Scientist: The target is large ribosomal subunit protein uL23 from Caldivirga maquilingensis: MSTQPIITRFVLTEKAIRLAEKENTLTIVVPRSVNKKVIKDYVEKAYKVKVIDVRTLITMEGEKKAYVRLSSENNAIELLTNLGLL

The starting nanobody is: DVQLVESGGGLVQPGGSLRLSCAASGFTFSSYAMGWFRQAPGKEREFIGAINANGDSTYYADSEQGRFTISRDNSKNTLYLQMNSLRPEDTAVYYCAKSKYRLTLGSSPSFYDYWGQGTLVTVSS

In silico complex, binder last:
């Protein structure tokens, strides 16, 4: 019970999947109150990956979208596939 | 060895209809999304639409405007493209393509790892 899930959803648009293929980057939606360090720590722990960069923006709908780039030792497409999302 | 063979192309008058088939072999057809593309002379390959592995979700190019329908029959390892209300600008070589993915429906050629040799459709009065 130690970790509250922070990912509202994975974004799986064509653009998001191309980012996963070409830049090893996950696209997720998180609560606006969640900062980059919390995102990095959660993703690393939940999926047992190393995160090298997190970028965020606020969408027109008021949601926080995050781009989470994984270390080259990890594969974003493989992670999404193992989660049953592709 | 993955193989995709399109058929059903030919000459058709404007306003006519044509059904293309793509016979697939060398992979588990029912495990992958499939797409249709076309290429007119001197133009880049253009996305038409895609269908997921089990056939219950489709995605069409914005420019397609509802004249074309993609379907598949997993028991026959065959992908179909029904084309209605054909126009001279639909003249092109039509390609079927195998997606890398089961669920993901993408318009970019990079989503597809194998391609057929194409079937020519000519729409002329």
């Amino acid at each position: 019970m130690s970790t509250q899930p922070i990912i509202t959803r994975f974004v799986l648009t064509e653009k998001a999947i191309r980012l996963a293929e070409k830049e090893n980057t996950l696209t997720i939606v998180v609560p606006r109150s969640v900062n980059k360090k919390v995102i990095k720590d959660y993703v690393e722990k939940a999926y047992k990956v190393k995160v090298i960069d997190v970028r965020t923006l606020i969408t027109m709908e008021g949601e926080k979208k995050a781009y989470v780039r994984l270390s080259s030792e990890n594969n974003a497409i493989e992670l999404l596939t193992n989660l049953g999302l592709l | 060895d993955v193989q995709l063979v399109e058929s059903g192309g030919g000459l058709v008058q404007p306003g006519g209809s044509l059904r293309l088939s793509c016979a697939a072999s060398g992979f588990t057809f029912s495990s992958y999304a499939m797409g249709w593309f076309r290429q007119a002379p001197g133009k880049e390959r253009e996305f038409i639409g895609a269908i997921n592995a089990n056939g219950d979700s489709t995605y069409y190019a914005d420019s397609e405007q509802g004249r074309f329908t993609i379907s598949r029959d997993n028991s026959k390892n065959t992908l179909y493209l029904q084309m209605n209300s054909l126009r001279p600008e639909d003249t092109a070589v039509y390609y079927c393509a195998k997606s890398k993915y089961r669920l993901t429906l993408g318009s970019s050629p990079s989503f597809y790892d194998y391609w057929g040799q194409g079937t020519l459709v000519t729409v002329s009065s």

How does it sit?

Colleague: It docks through CDR3. Numbering sequentially along each chain, binder Tyr101 lies against target Ile17, Ile77 and Leu86 and hydrogen-bonds to Glu21. Binder Leu103 pairs backbones with target Leu86, and binder Thr104 touches target Ile17. The nanobody's Ser107 and Ser108 hydrogen-bond to target Glu14, while its Phe111 covers the target helix at Glu14, Ile17, Arg18 and Glu21. All structures and binding effects here are model predictions, so experiments might show something different.

Scientist: What does Arg102→Lys/Leu103→Lys/Thr104→Val do in CDR3?

Colleague: This mutant ranks better and becomes the parent, the design that edits build on and are compared with. Lys102 gains a backbone hydrogen bond with target Leu86, Lys103 adds a bond to the backbone of target Gly84, and Val104 touches target Leu86 as well as Ile17. The target's terminal loop seems better held, though no single edit can take the credit.

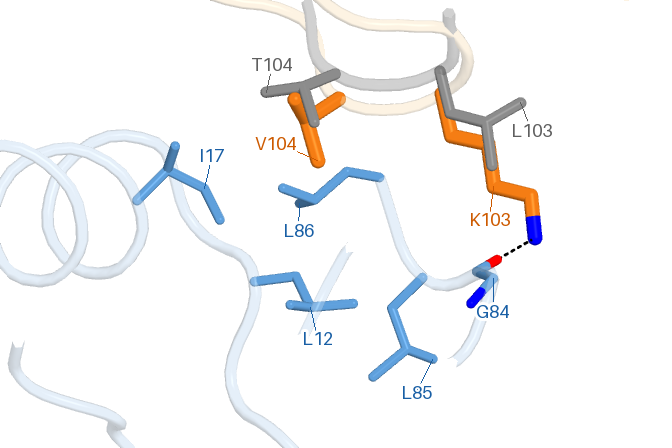
Leu103→Lys/Thr104→Val near target Ile17, Gly84 and Leu86, with old side chains gray, new ones orange and target residues blue. Throughout, dashed lines are the polar contacts of just the one model drawn; the text counts only contacts that most of the models share.

Scientist: And Lys100→Arg/Val104→Ile?

Colleague: It ranks far worse, so the parent stays. Lys100 forms a salt bridge with target Glu21, and Val104 meets target Ile17 and Leu86. Both edits are conservative, but the mutant cannot be placed reliably, so contacts don't explain the drop.

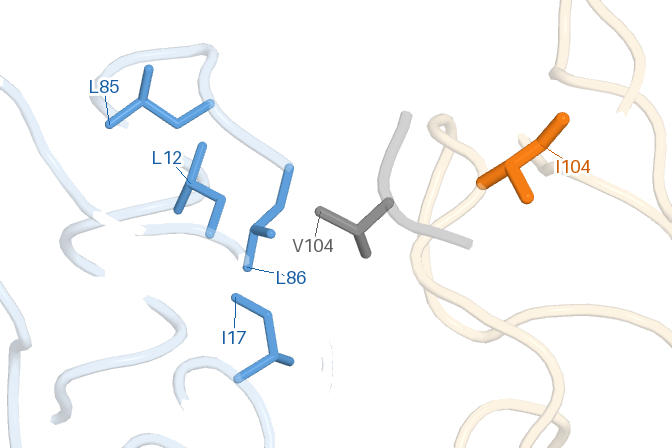
Val104→Ile near target Leu12, Ile17, Leu85 and Leu86.

Scientist: What about Ser107→Met/Phe111→Asp?

Colleague: The predicted effect is strongly negative, and the docking becomes uncertain. Methionine lacks the hydroxyl that bonds to target Glu14, while aspartate replaces a ring covering the helix with a negative charge near target Glu14 and Glu21. Either could be responsible.

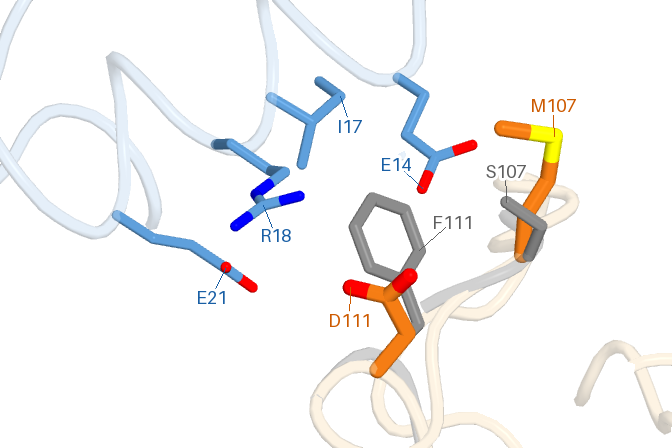
Ser107→Met/Phe111→Asp laid onto the parent's pose, by target Glu14, Ile17, Arg18 and Glu21.

Scientist: How does Tyr59→Arg/Val104→Thr fare?

Colleague: It ranks better, and both edits carry forward. In CDR2, Tyr59 only grazes target Glu14, whereas Arg59 forms a salt bridge with it. That pairing plausibly outweighs two losses: Thr104 keeps target Ile17 but gives up packing against Leu86, and binder Ser108 loses its backbone bond to target Glu14.

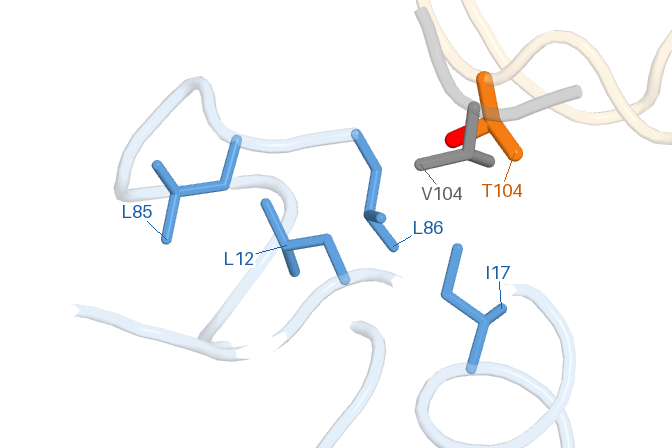
Val104→Thr near target Leu12, Ile17, Leu85 and Leu86.

Scientist: What happens with Gly106→Lys in CDR3?

Colleague: It is predicted to be very harmful. Gly106 just brushes target Glu14, and the mutant has no dependable placement. Despite that nearby acid, a charged side chain may be poorly suited beside hydrophobic target Ile17.

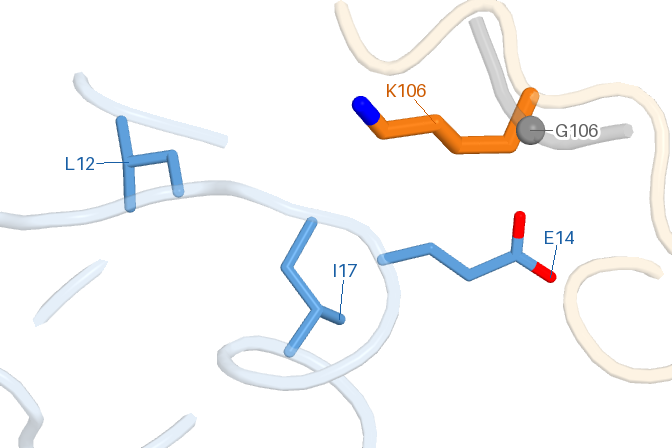
Gly106→Lys near target Leu12, Glu14 and Ile17.

Scientist: And Arg59→Lys/Tyr101→Gln?

Colleague: This ranks far worse, with no clear binding geometry. Lysine keeps the charge but may not reproduce arginine's bridge to target Glu14. Glutamine lacks the ring that lies against target Ile17, Ile77 and Leu86. Their effects can't be separated here.

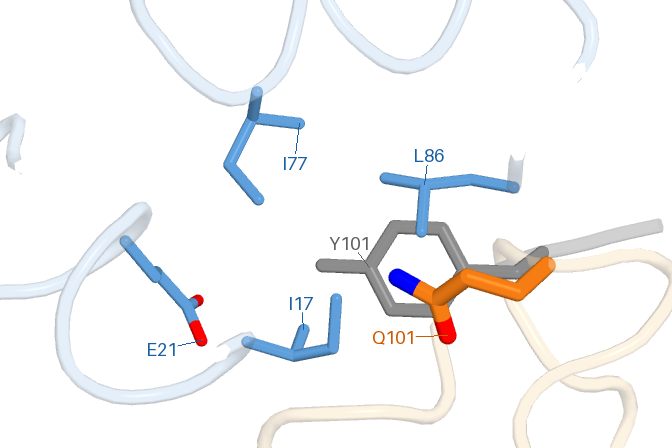
Tyr101→Gln near target Ile17, Glu21, Ile77 and Leu86.

Scientist: What does Gly106→Leu do?

Colleague: The predicted effect is positive, making this the new parent. Where glycine offers almost no contact, leucine rests against target Glu14 and Ile17, and binder Phe111 gains contact with target Glu21. So there is room for a side chain, and the contrast with lysine suggests it should be nonpolar.

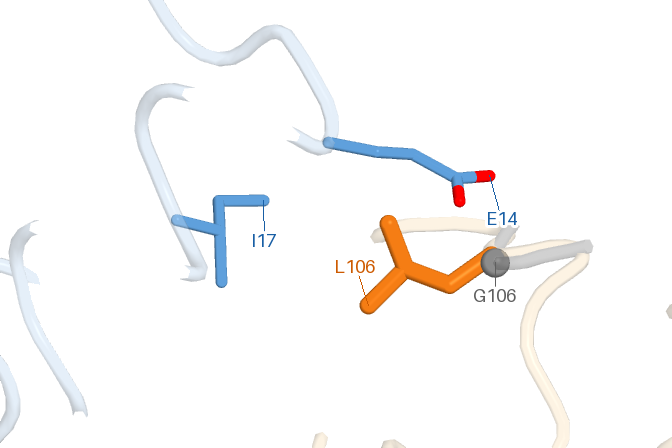
Gly106→Leu beside target Glu14 and Ile17.

Scientist: How about Thr58→Ala/Lys103→Leu?

Colleague: It is predicted to be harmless but no gain, so the parent stays. Position 58, in CDR2, makes no lasting target contact either way. Leu103 loses the bond to target Gly84 but keeps the packing and backbone pairing with Leu86, suggesting the Gly84 bond is dispensable.

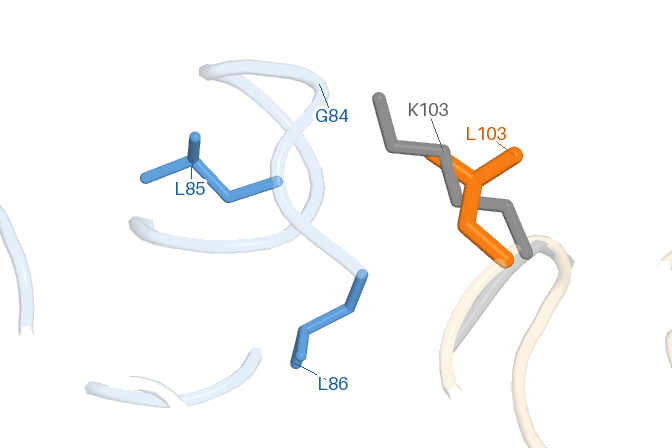
Lys103→Leu beside target Gly84, Leu85 and Leu86.

Scientist: And Arg59→Leu/Lys102→Trp/Lys103→Val?

Colleague: That mutant ranks far worse. Backbone pairing with target Leu86 survives, and Trp102 adds packing there, but the bridge to target Glu14 and the bond to Gly84 disappear. Since losing the latter is tolerated in the previous mutant, Arg59 is the likelier loss, though it isn't isolated.

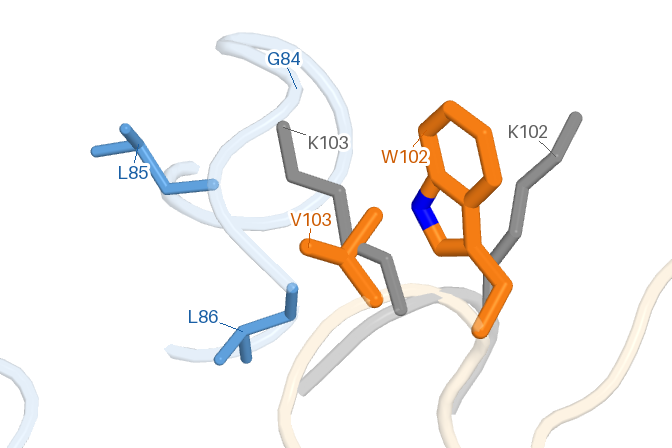
Lys102→Trp/Lys103→Val beside target Gly84, Leu85 and Leu86.

Scientist: What about Lys103→Gln/Leu106→Arg/Ser108→His?

Colleague: The predicted effect is sharply negative, leaving no trustworthy pose. Arginine puts charge where Leu106 meets target Glu14 and Ile17, echoing lysine there. Changing Lys103 by the target loop, or enlarging Ser108 near target Glu14 and Arg18, may also contribute.

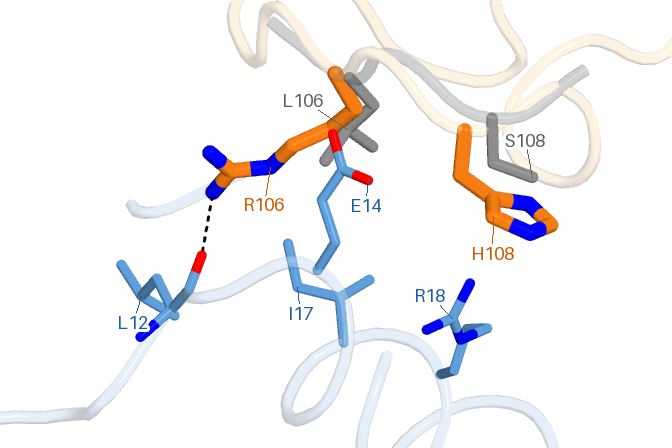
Leu106→Arg/Ser108→His near target Leu12, Glu14, Ile17 and Arg18.

Scientist: How does Lys100→Tyr fare?

Colleague: It ranks worse. The salt bridge to target Glu21 goes, and neutral tyrosine finds no stable contact in exchange, so that charge pair appears to matter.

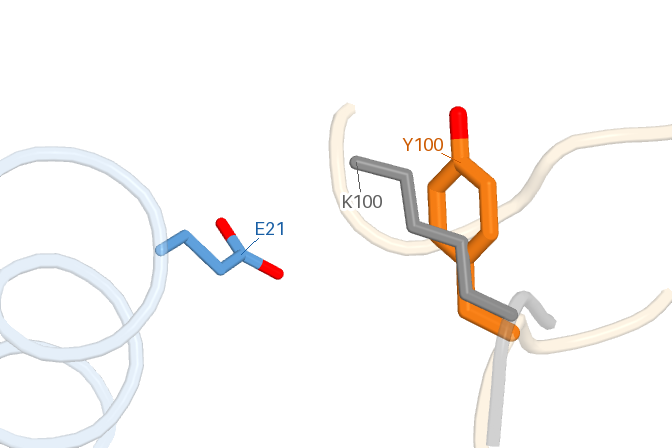
Lys100→Tyr beside target Glu21.

Scientist: And Leu105→Phe/Leu106→Phe?

Colleague: Together they are predicted to be very harmful. Position 105 loses its faint contact with target Glu14, while Phe106 reaches target Thr13 besides Glu14 and Ile17. However, binder Lys102 and Lys103 lose their backbone bonds to target Leu86, and binder Thr104 leaves target Ile17. The added bulk may displace CDR3.

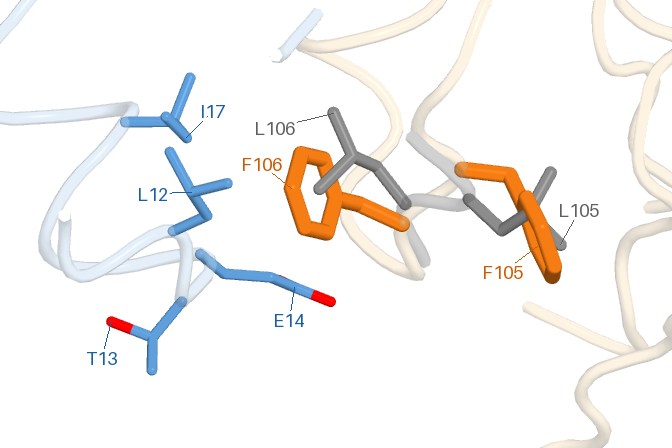
Leu105→Phe/Leu106→Phe near target Leu12, Thr13, Glu14 and Ile17.

Scientist: What does Tyr101→Arg do?

Colleague: It ranks far worse. Arginine forms a salt bridge with target Glu21 and still touches Leu86, but loses Ile17 and Ile77. Binder Lys100 loses its own bridge, and Lys102 and Lys103 their backbone pairing. The aromatic ring probably helps seat the whole stretch.

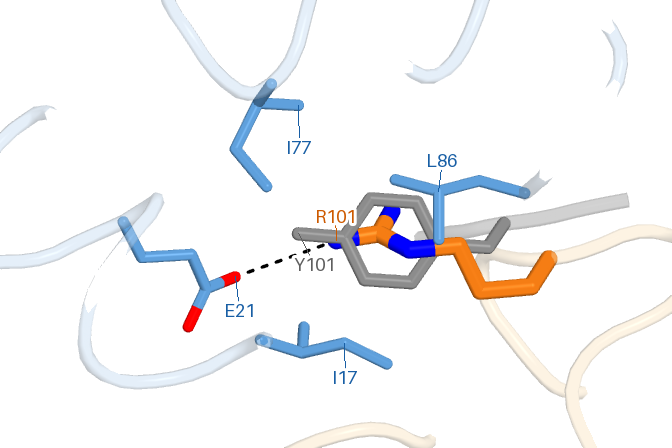
Tyr101→Arg near target Ile17, Glu21, Ile77 and Leu86.

Scientist: How about Thr104→Ile/Ser108→Gly?

Colleague: This pair is predicted to be helpful and becomes the parent. Thr104 touches target Ile17 and shares a backbone bond with Leu86; isoleucine instead lays hydrocarbon against both. Gly108 gains a backbone bond to target Glu14, perhaps through added flexibility, although binder Leu106 loses target Ile17. Isoleucine's fit here hints that Arg100 was the trouble earlier, but the backgrounds differ.

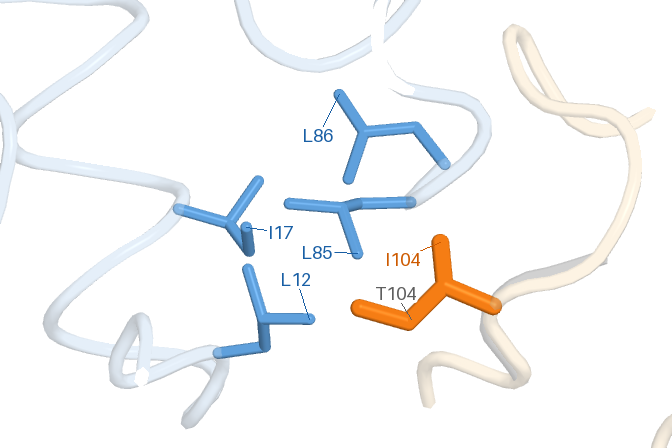
Thr104→Ile near target Leu12, Ile17, Leu85 and Leu86.

Scientist: And Gly108→Lys/Ser110→Tyr?

Colleague: The predicted effect is about neutral, and neither edit is kept. Tyr110 turns a glancing CDR3 contact with target Arg18 into packing, while Lys108 loses the backbone bond to target Glu14. The two may cancel.

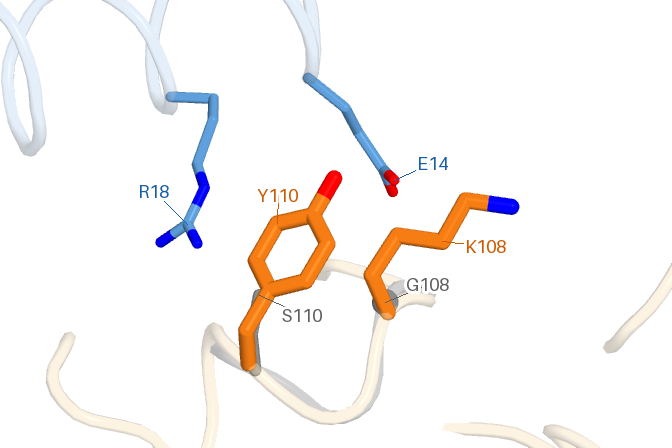
Gly108→Lys/Ser110→Tyr beside target Glu14 and Arg18.

Scientist: What happens with Lys100→Asp/Ser107→Arg?

Colleague: It ranks far worse, and its placement is unresolved. Aspartate would face target Glu21 with a like charge, and arginine replaces a small hydrogen-bonding partner of target Glu14. Repulsion and crowding are both plausible.

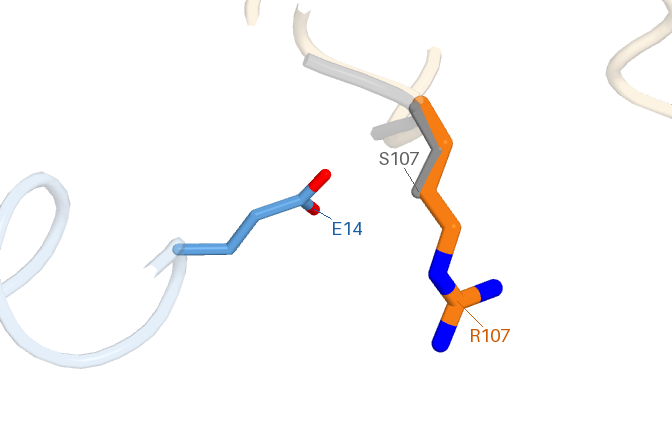
Ser107→Arg laid onto the parent's pose, beside target Glu14.

Scientist: And Lys102→Ile?

Colleague: It ranks about the same, so the parent stays. Isoleucine preserves the backbone bond with target Leu86, and binder Lys103 picks up contact with target Leu85. Position 102 seems to work mainly through its backbone.

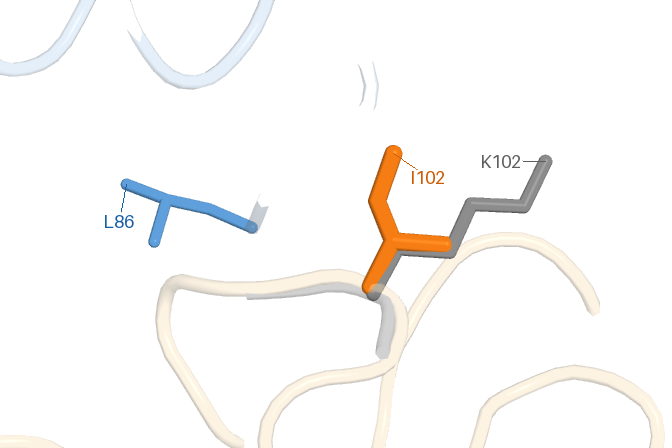
Lys102→Ile beside target Leu86.

Scientist: Which design ranks best overall?

Colleague: The one carrying Tyr59→Arg/Arg102→Lys/Leu103→Lys/Thr104→Ile/Gly106→Leu/Ser108→Gly. It ranks far better than the start, with a confidently predicted interface. Its sequence is: DVQLVESGGGLVQPGGSLRLSCAASGFTFSSYAMGWFRQAPGKEREFIGAINANGDSTRYADSEQGRFTISRDNSKNTLYLQMNSLRPEDTAVYYCAKSKYKKILLSGPSFYDYWGQGTLVTVSS

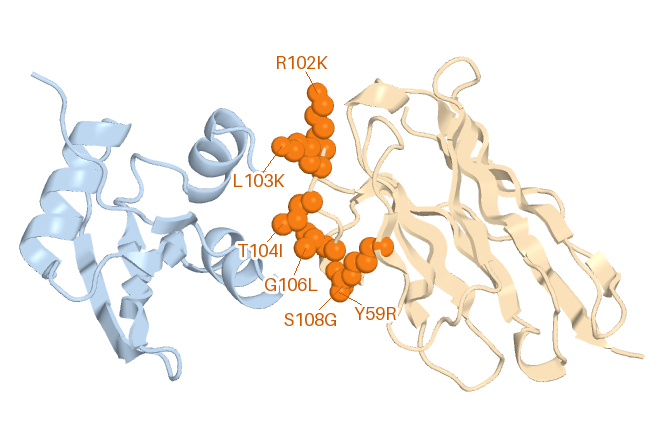
The final complex, target pale blue and binder pale orange, with side chains that differ from the start as orange spheres.

Scientist: So what does this target want from a binder?

Colleague: The predictions favor a hydrophobic center with partners for the helix's two acids. Binder Arg59 and Lys100 bridge to target Glu14 and Glu21 respectively, and the binder's small Ser107 and Gly108 add hydrogen bonds to Glu14. Aromatic Tyr101 and Phe111, with aliphatic Ile104 and Leu106, cover the target's helix face, Ile77 and Leu86. Binder positions 102 and 103 tolerate some variety while their backbones pair with target Leu86.

They disfavor losing either salt bridge, putting positive charge at binder position 106, enlarging 105 and 106 together, or replacing the aromatic rings with polar side chains. A new contact is not expected to help if it costs the backbone pairing nearby.